# Fitting a minibinder to an EAL domain

How can a binder cover greasy side chains that lie among charged ones? This site on an EAL domain-containing protein from Pseudomonadota mixes leucines, isoleucines and aromatic rings with arginines and glutamate. Burying nonpolar surface is generally favorable, while burying an unpaired charge is costly.

Target sequence: MLTPSHNPQLIRQSKIEQALHQVDIEQEFSLVFQPVIDLRSRRTVAFEALARWSSLELGDVPPCQFIPIAERIGLINRLSTHLLGKALMIAADWPPHISLSFNLSTHDCASDEVAEQIVSIIQESNFDPRRLDLEITETAIMQDVVKVQHSIDRFCRLGCGVALDDFGTGYSSLSQLLSLAFTKIKIDRAFVIGIDENPVSYKIVKSLVALSRDMQLECIVEGVETREELEALISLGCFFVQGYYFARPMCHSDINGWLKENSMAGDVSEASVKR

Starting binder, 94 residues: MPKKLTKKQKKEFKDRLFPAFLFFALDELKKIGTKEEKLEYVKKEARGILKRWAKKHPDEVELAAEDFLKDIAEFMKEDFGVELKESEIEEILR

Here is the predicted structure of the unmutated complex.
């Protein structure tokens, strides 16, 4: 029998799996929040909630390492429902114009039981569902279109927005995407890196923005790190952005300070904003 | 061959120029202490944006540049009490 001791990557995965089986979710998992900026108003319009795991055994473990394993061992639904409840409680203290964005896995969306748990968590919170966006990847949708569509319909009836994440990285037909009740698309950092000097990336984003406009979807661009990238995106008609150019994900305790500094420091006359 | 733009295309491109200027310039304008220095900064920033955008959007910039500079002039007057004169707008457009 082949053991993980012969492959460092398999040893790491085995250690993560063992720690997840013994995890105290409430103690070891937390949330950080990354702002989404409207460039026209210069204001924060939303925060994306991002999971963080500080393992008692392993220390900090990045999401790219623990999420696939949590999905494989069947833990992801417990993580999603626990963290969603926590995110909603935190976001309830935010100004009413600030939305919350939360990532769902395929396993969350492809189960009627889990979708009902998510609906119940939202309804039992005092958070306005119209301020909640649930993010679902194109790849996740294609794994079970029918069940994911059923879950999307439930979330939309509740009043939530639904964002198509990693748009343009999959092979779904445009016809399938048009049948779903998305309210937003998110353009991945892979298309943004060096866009100011990369004609292929520039053309791809130009096409995605045009498509989103024709489909009447809001378009959010991720991973903006430089002024040159940002300026190129604005020239293409992208006005909702997030990335390290603005802020790294921050702790809940930093959010009020961020909102005061960036809301008040960016204010101009109402006439100037309307131009 | 020059590209003809629809009325909607002209408005959409114009609606990108001023927000871009505002986003990059506002914090610096607040830091600058004199009206004369604010005016020189604004002229430099506006010219830079027009030059960089014209490389990829030459027809759109040509058609939108005057309206963009007039929007900047109104903004500077209303928010900072600084006048951008018509002669200065003409200088930037050249």
């Amino acid at each position: 029998m082949l053991t993980p001791s012969h492959n460092p990557q398999l040893i790491r995965q085995s250690k993560i799996e063992q720690a997840l089986h013994q995890v105290d979710i409430e103690q070891e998992f937390s949330l950080v929040f990354q702002p989404v900026i409207d460039l026209r108003s210069r204001r924060t319009v939303a925060f994306e909630a991002l999971a963080r795991w500080s393992s008692l055994e392993l220390g900090d473990v990045p999401p790219c390492q623990f999420i696939p394993i949590a999905e494989r061992i069947g833990l992801i639904n417990r993580l999603s429902t626990h963290l969603l409840g926590k995110a909603l409680m935190i976001a309830a203290d935010w100004p009413p114009h600030i939305s919350l964005s939360f990532n769902l896995s395929t396993h969350d969306c492809a189960s009627d039981e889990v979708a009902e748990q998510i609906v119940s968590i939202i309804q039992e919170s005092n958070f306005d569902p119209r301020r909640l966006d649930l993010e679902i990847t194109e790849t996740a949708i294609m794994q079970d279109v029918v069940k994911v569509q059923h879950s999307i319909d439930r979330f939309c009836r509740l009043g939530c927005g639904v964002a198509l994440d990693d748009f343009g990285t999959g092979y779904s037909s445009l016809s399938q995407l048009l049948s779903l009740a998305f309210t937003k698309i998110k353009i991945d950092r892979a298309f943004v890196i060096g866009i100011d000097e990369n004609p292929v990336s520039y053309k791809i984003v130009k096409s995605l923005v045009a498509l989103s406009r024709d489909m009447q979807l809001e378009c959010i661009v991720e991973g903006v790190e430089t002024r040159e990238e940002l300026e190129a995106l604005i020239s293409l008609g992208c006005f909702f952005v997030q990335g390290y150019y603005f802020a790294r994900p921050m702790c809940h305790s930093d959010i009020n300070g961020w909102l005061k500094e960036n809301s008040m420091a960016g204010d101009v006359s109402e006439a100037s904003v309307k131009r | 061959m020059p590209k003809k733009l629809t009325k909607k295309q002209k408005k959409e491109f114009k609606d990108r120029l001023f927000p871009a200027f505002l986003f990059f310039a506002l914090d610096e304008l607040k830091k600058i202490g004199t009206k004369e220095e604010k005016l020189e900064y604004v002229k430099k920033e506006a010219r830079g944006i027009l030059k960089r955008w014209a490389k990829k959007h030459p027809d759109e910039v040509e058609l939108a540049a005057e309206d963009f500079l007039k929007d900047i002039a109104e903004f500077m007057k209303e928010d900072f009490g600084v006048e951008l004169k018509e002669s200065e707008i003409e200088e930037i457009l050249r």

All structures and binding effects here come from computation, not laboratory tests. Each candidate changes the running best and is compared with it.

## The first helix and its neighbors

Would ordering p.Phe23Trp with p.Val42Ala give me a better binder?

Result: Yes, a better one is predicted, and it becomes the running best. In the first helix, Trp23 keeps phenylalanine's contacts with target Leu39, Leu230, Tyr245 and Phe246, and adds packing against Ile37 and Arg42. Binder position 42 makes no steady contact either way. The larger ring plausibly fills this nonpolar patch better, though neither change is tested alone.

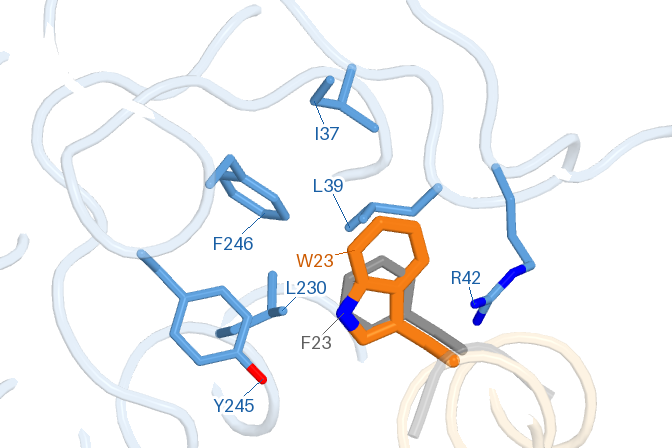
Binder p.Phe23Trp beside target Leu39, Leu230 and Phe246, with the old side chain gray, the new one orange and target residues blue. Here and below, any dashes link polar atoms that lie close in one sampled model; only those that persist from model to model count as bonds in the text.

I'm planning to introduce p.Leu22Asp. What happens to binding?

Result: Predicted binding decreases. Leu22 rests against target Arg42; aspartate adds a salt bridge and a backbone hydrogen bond there. However, binder Leu26, Lys30 and Asp71 lose contacts with target Val268, Asp267 and Arg275, which may outweigh the gain.

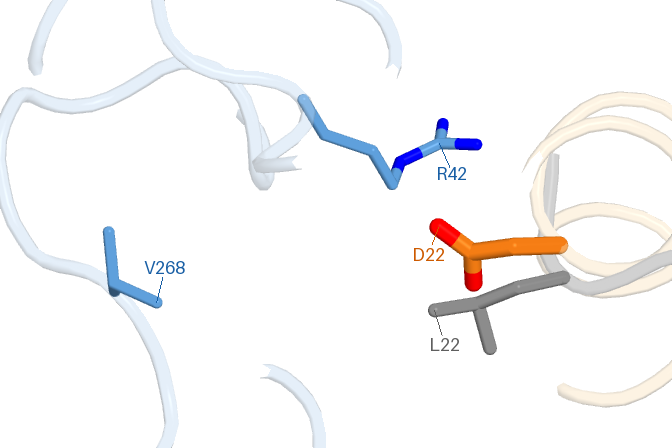
Binder p.Leu22Asp near target Arg42 and Val268.

With p.Trp23Arg and p.Arg52Glu, does the binder become less sticky?

Result: Yes, far less sticky in the model. The binder docks differently: position 23 leaves its patch for target Ile204, and second-helix position 52 trades its salt bridge with target Glu231 for Leu178 and Ser179. Charge in a greasy patch and acid facing acid are both plausible causes.

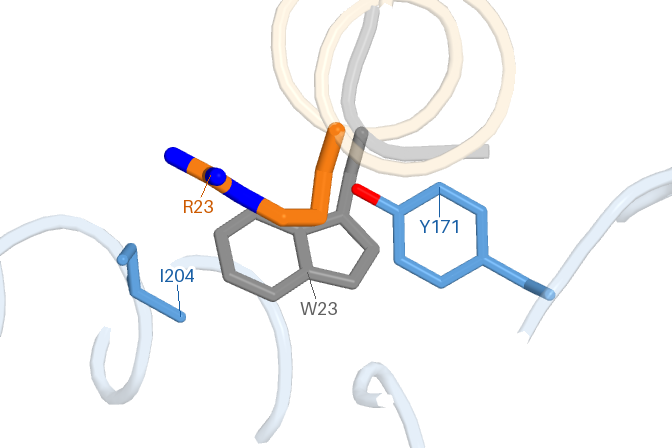
Binder p.Trp23Arg with target Tyr171 and Ile204, the two models superimposed.

Is a candidate with p.Trp23Leu and p.Phe75Tyr expected to keep, gain or lose binding?

Result: It is likely to lose binding. Leu23 reaches only target Leu39 and Leu230, suggesting it is too small. In the third helix, Tyr75 merely grazes target Ala271, whereas phenylalanine lies against Val268 and Ser272. Either change could contribute.

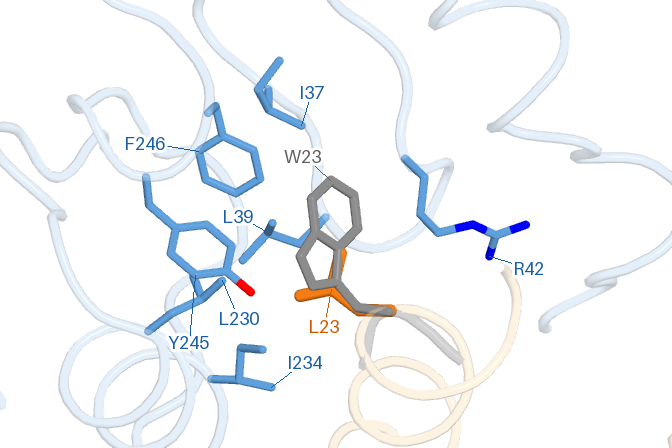
Binder p.Trp23Leu among target Ile37, Leu39, Leu230 and Phe246.

## Around target Arg227 and Glu231

Does p.Phe24Leu with p.Lys56Asn bind less well than the running best?

Result: No, it is predicted to bind better, and both changes carry forward. Leu24 stays against target Arg227 and Glu231, gives up Leu230 and Ile234, and gains a backbone hydrogen bond to Arg227. Second-helix Asn56 still touches target Tyr202 but loses lysine's hydrogen bond to the Asp196 backbone. These contacts do not clearly explain the gain.

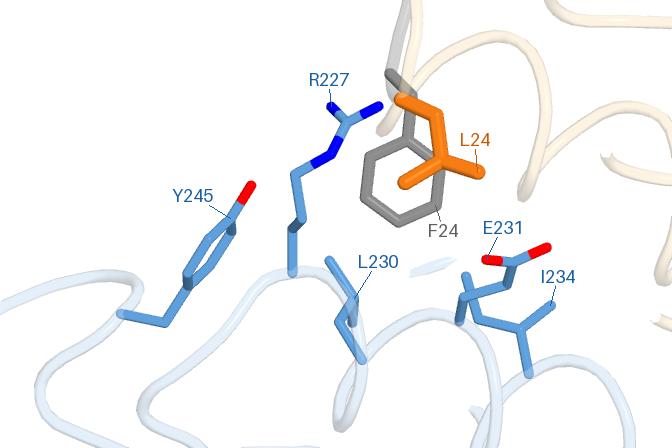
Binder p.Phe24Leu beside target Arg227, Leu230, Glu231 and Ile234.

If we swap in p.Leu22Glu and p.Leu24Asp, does the binder hold on any differently?

Result: Yes, its modelled hold is far weaker. Asp24 pairs with target Arg227 and hydrogen-bonds to Tyr245, but loses leucine's packing on Glu231. Glu22 replaces light contact with target Arg42 and Val268 with a backbone hydrogen bond to Arg42. Stripping water from two acids may cost more than these bonds repay.

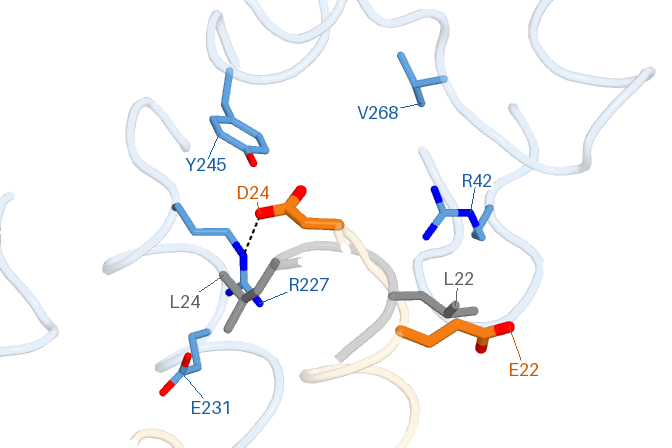
Binder p.Leu22Glu and p.Leu24Asp near target Arg42, Arg227 and Tyr245.

Would ordering p.Arg16Tyr with p.Leu24Tyr improve my binder?

Result: No, the prediction is far worse, with no reliable placement on the target. In the running best, first-helix Arg16 lies along target Ile234, Gly237 and Phe239 and hydrogen-bonds to the Ser235 backbone. A rigid ring may fit poorly there, or in Leu24's place.

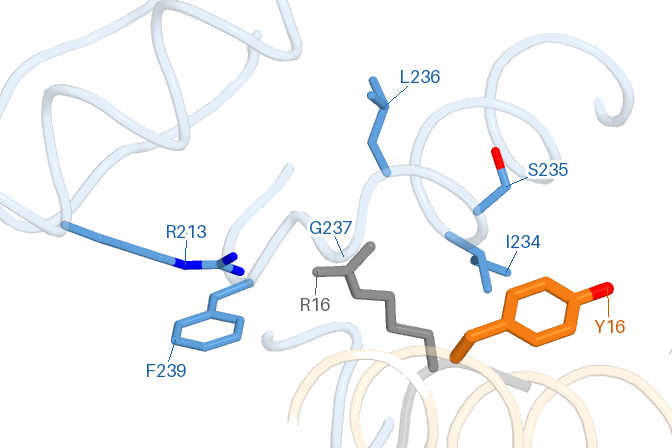
Binder p.Arg16Tyr near target Ile234, Ser235 and Phe239.

What happens to binding if I introduce p.Leu24Tyr and p.Ile49Gln?

Result: Predicted binding falls sharply, again without a trustworthy arrangement. Second-helix Ile49 only brushes target Glu231, but glutamine might disturb the binder's own packing. Tyr24 is shared with the previous candidate, making it a suspect, though it is never isolated.

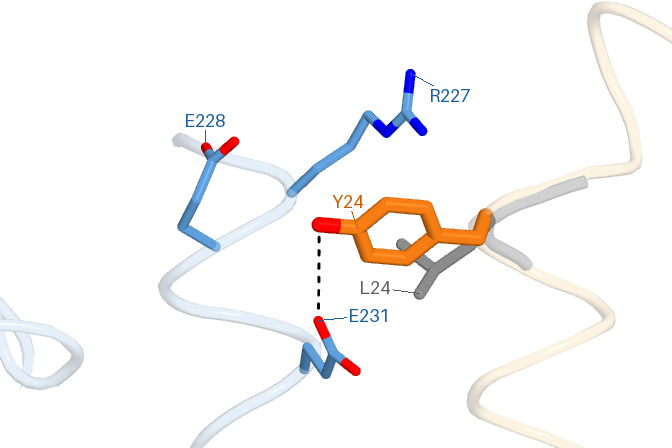
Binder p.Leu24Tyr beside target Arg227, Glu228 and Glu231.

## Along the nonpolar patch and its rim

Does p.Leu26Pro make the binder less sticky?

Result: Yes, much less, by prediction. Proline still touches target Val268, as leucine does, but binder Glu12, Pro19 and Glu78 lose contacts with target Arg213, Arg40 and Ser269. Lacking a backbone amide hydrogen, proline probably distorts the first helix here.

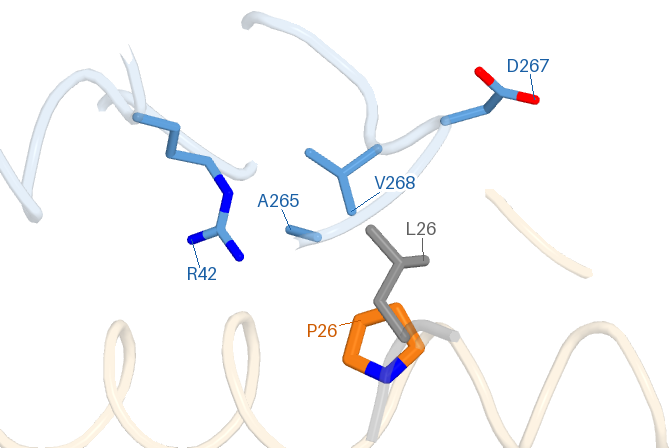
Binder p.Leu26Pro near target Arg42, Asp267 and Val268.

Should p.Phe18His with p.Trp23Gln keep, gain or lose binding?

Result: A large loss is expected, and the model finds no dependable docking. The pair removes Phe18's contact with target Ser272 and Trp23's broad nonpolar packing. Glutamine likely suits that patch poorly, although histidine may share the blame.

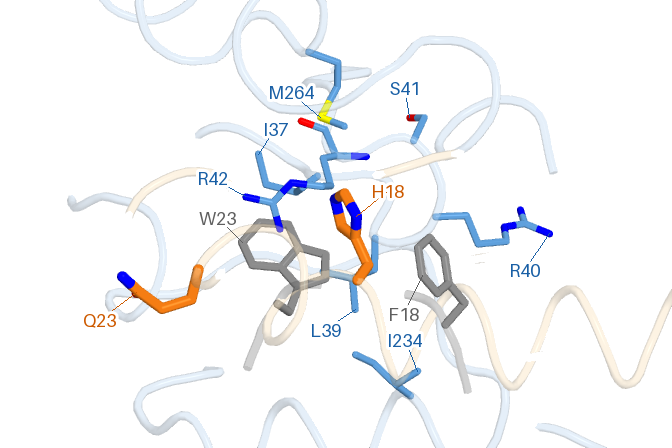
Binder p.Trp23Gln and p.Phe18His in an overlay with target Ile37, Leu39 and Arg42.

Does p.Glu78Ala bind less well than the running best?

Result: No, it is predicted to bind about as well, and the running best keeps Glu78. This third-helix glutamate hydrogen-bonds to target Ser269, while alanine makes no lasting contact. That bond apparently contributes little.

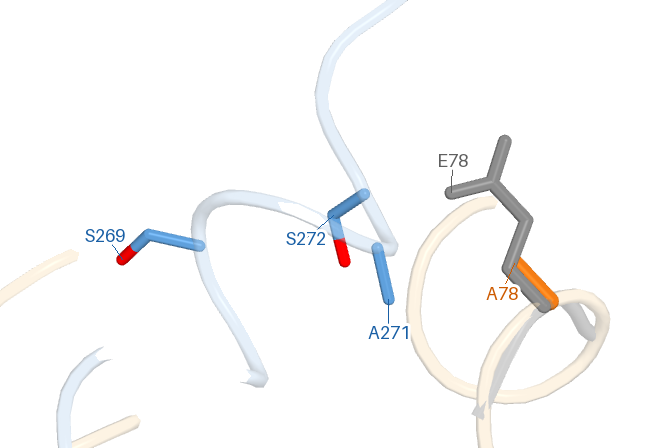
Binder p.Glu78Ala near target Ser269, Ala271 and Ser272.

If we swap in p.Arg16Asn and p.Ala20Tyr, does the binder's hold differ?

Result: Yes, the computed hold is far weaker, and its position is uncertain. Asparagine may be too short to replace Arg16's contacts. Ala20 sits against target Ile234, where tyrosine may not fit. The two effects cannot be separated.

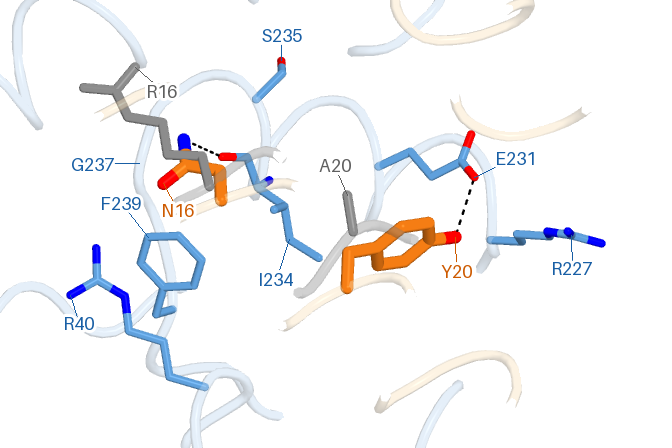
Binder p.Arg16Asn and p.Ala20Tyr around target Ile234, Ser235 and Phe239.

Would ordering p.Pro19Ile give me a better binder?

Result: Yes, the prediction improves, making this the running best. Proline touches only target Arg40; isoleucine also reaches Leu39, Ile234 and Phe239. It probably extends the nonpolar surface buried beside Trp23, and may steady the helix too.

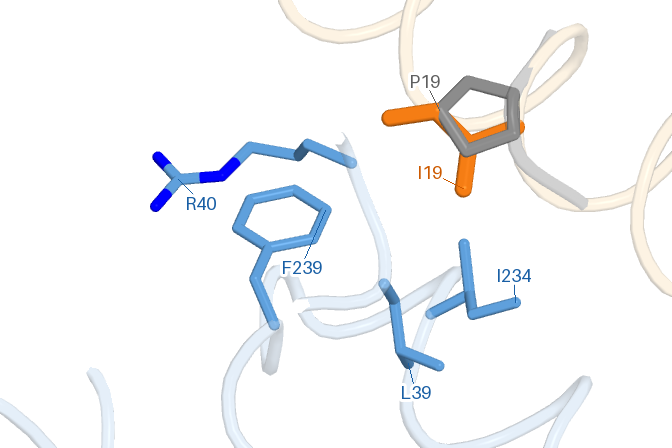
Binder p.Pro19Ile among target Leu39, Arg40, Ile234 and Phe239.

I'm planning to introduce p.Arg52Tyr. How does binding respond?

Result: Predicted binding drops steeply. Tyrosine packs against target Asp196, Glu231 and Ala232 but cannot reproduce arginine's salt bridge to Glu231. This single change suggests that the charge pairing matters more than extra packing.

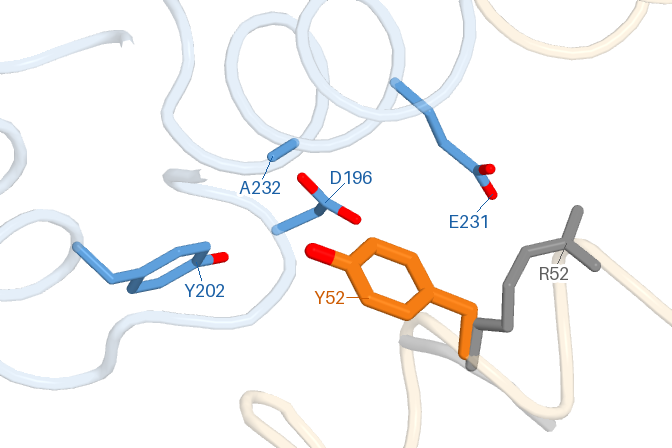
Binder p.Arg52Tyr near target Asp196, Glu231 and Ala232.

## What this target wants

The best design carries p.Pro19Ile, p.Phe23Trp, p.Phe24Leu, p.Val42Ala and p.Lys56Asn. It is predicted to bind far better than the start, with a confidently modelled interface.

Its sequence: MPKKLTKKQKKEFKDRLFIAFLWLALDELKKIGTKEEKLEYAKKEARGILKRWAKNHPDEVELAAEDFLKDIAEFMKEDFGVELKESEIEEILR

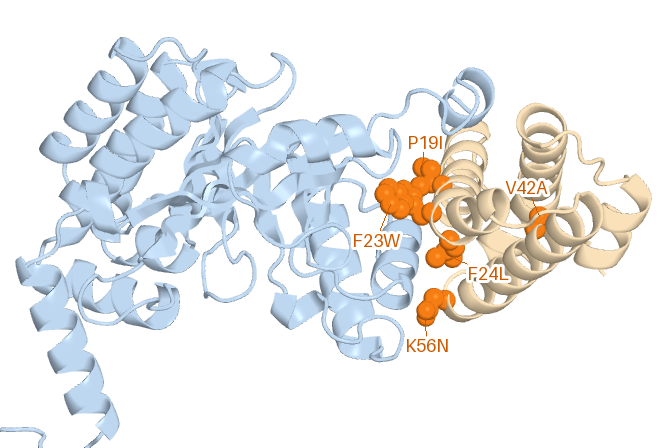
The final complex, with the target pale blue, the binder pale orange and side chains that differ from the start as orange spheres.

The predictions favor a nonpolar center on the binder's first helix: a large aromatic at 23 against target Leu39, Leu230 and Phe246, and isoleucine at 19 against Ile234 and Phe239. They also favor arginine at binder position 52, paired with target Glu231. With evidence only from paired changes, they lean toward arginine at 16, small alanine at 20 and leucine at 24. Binder Glu45, Trp53, Glu74 and Asp79 supply further polar contacts but remain untested, while Glu78 appears dispensable.

The predictions disfavor proline at 26, aspartate at 22 and tyrosine at 52. Less certainly, they disfavor smaller or polar residues at 23 and tyrosine or aspartate at 24. A new salt bridge to a target arginine is not enough to ensure better predicted binding.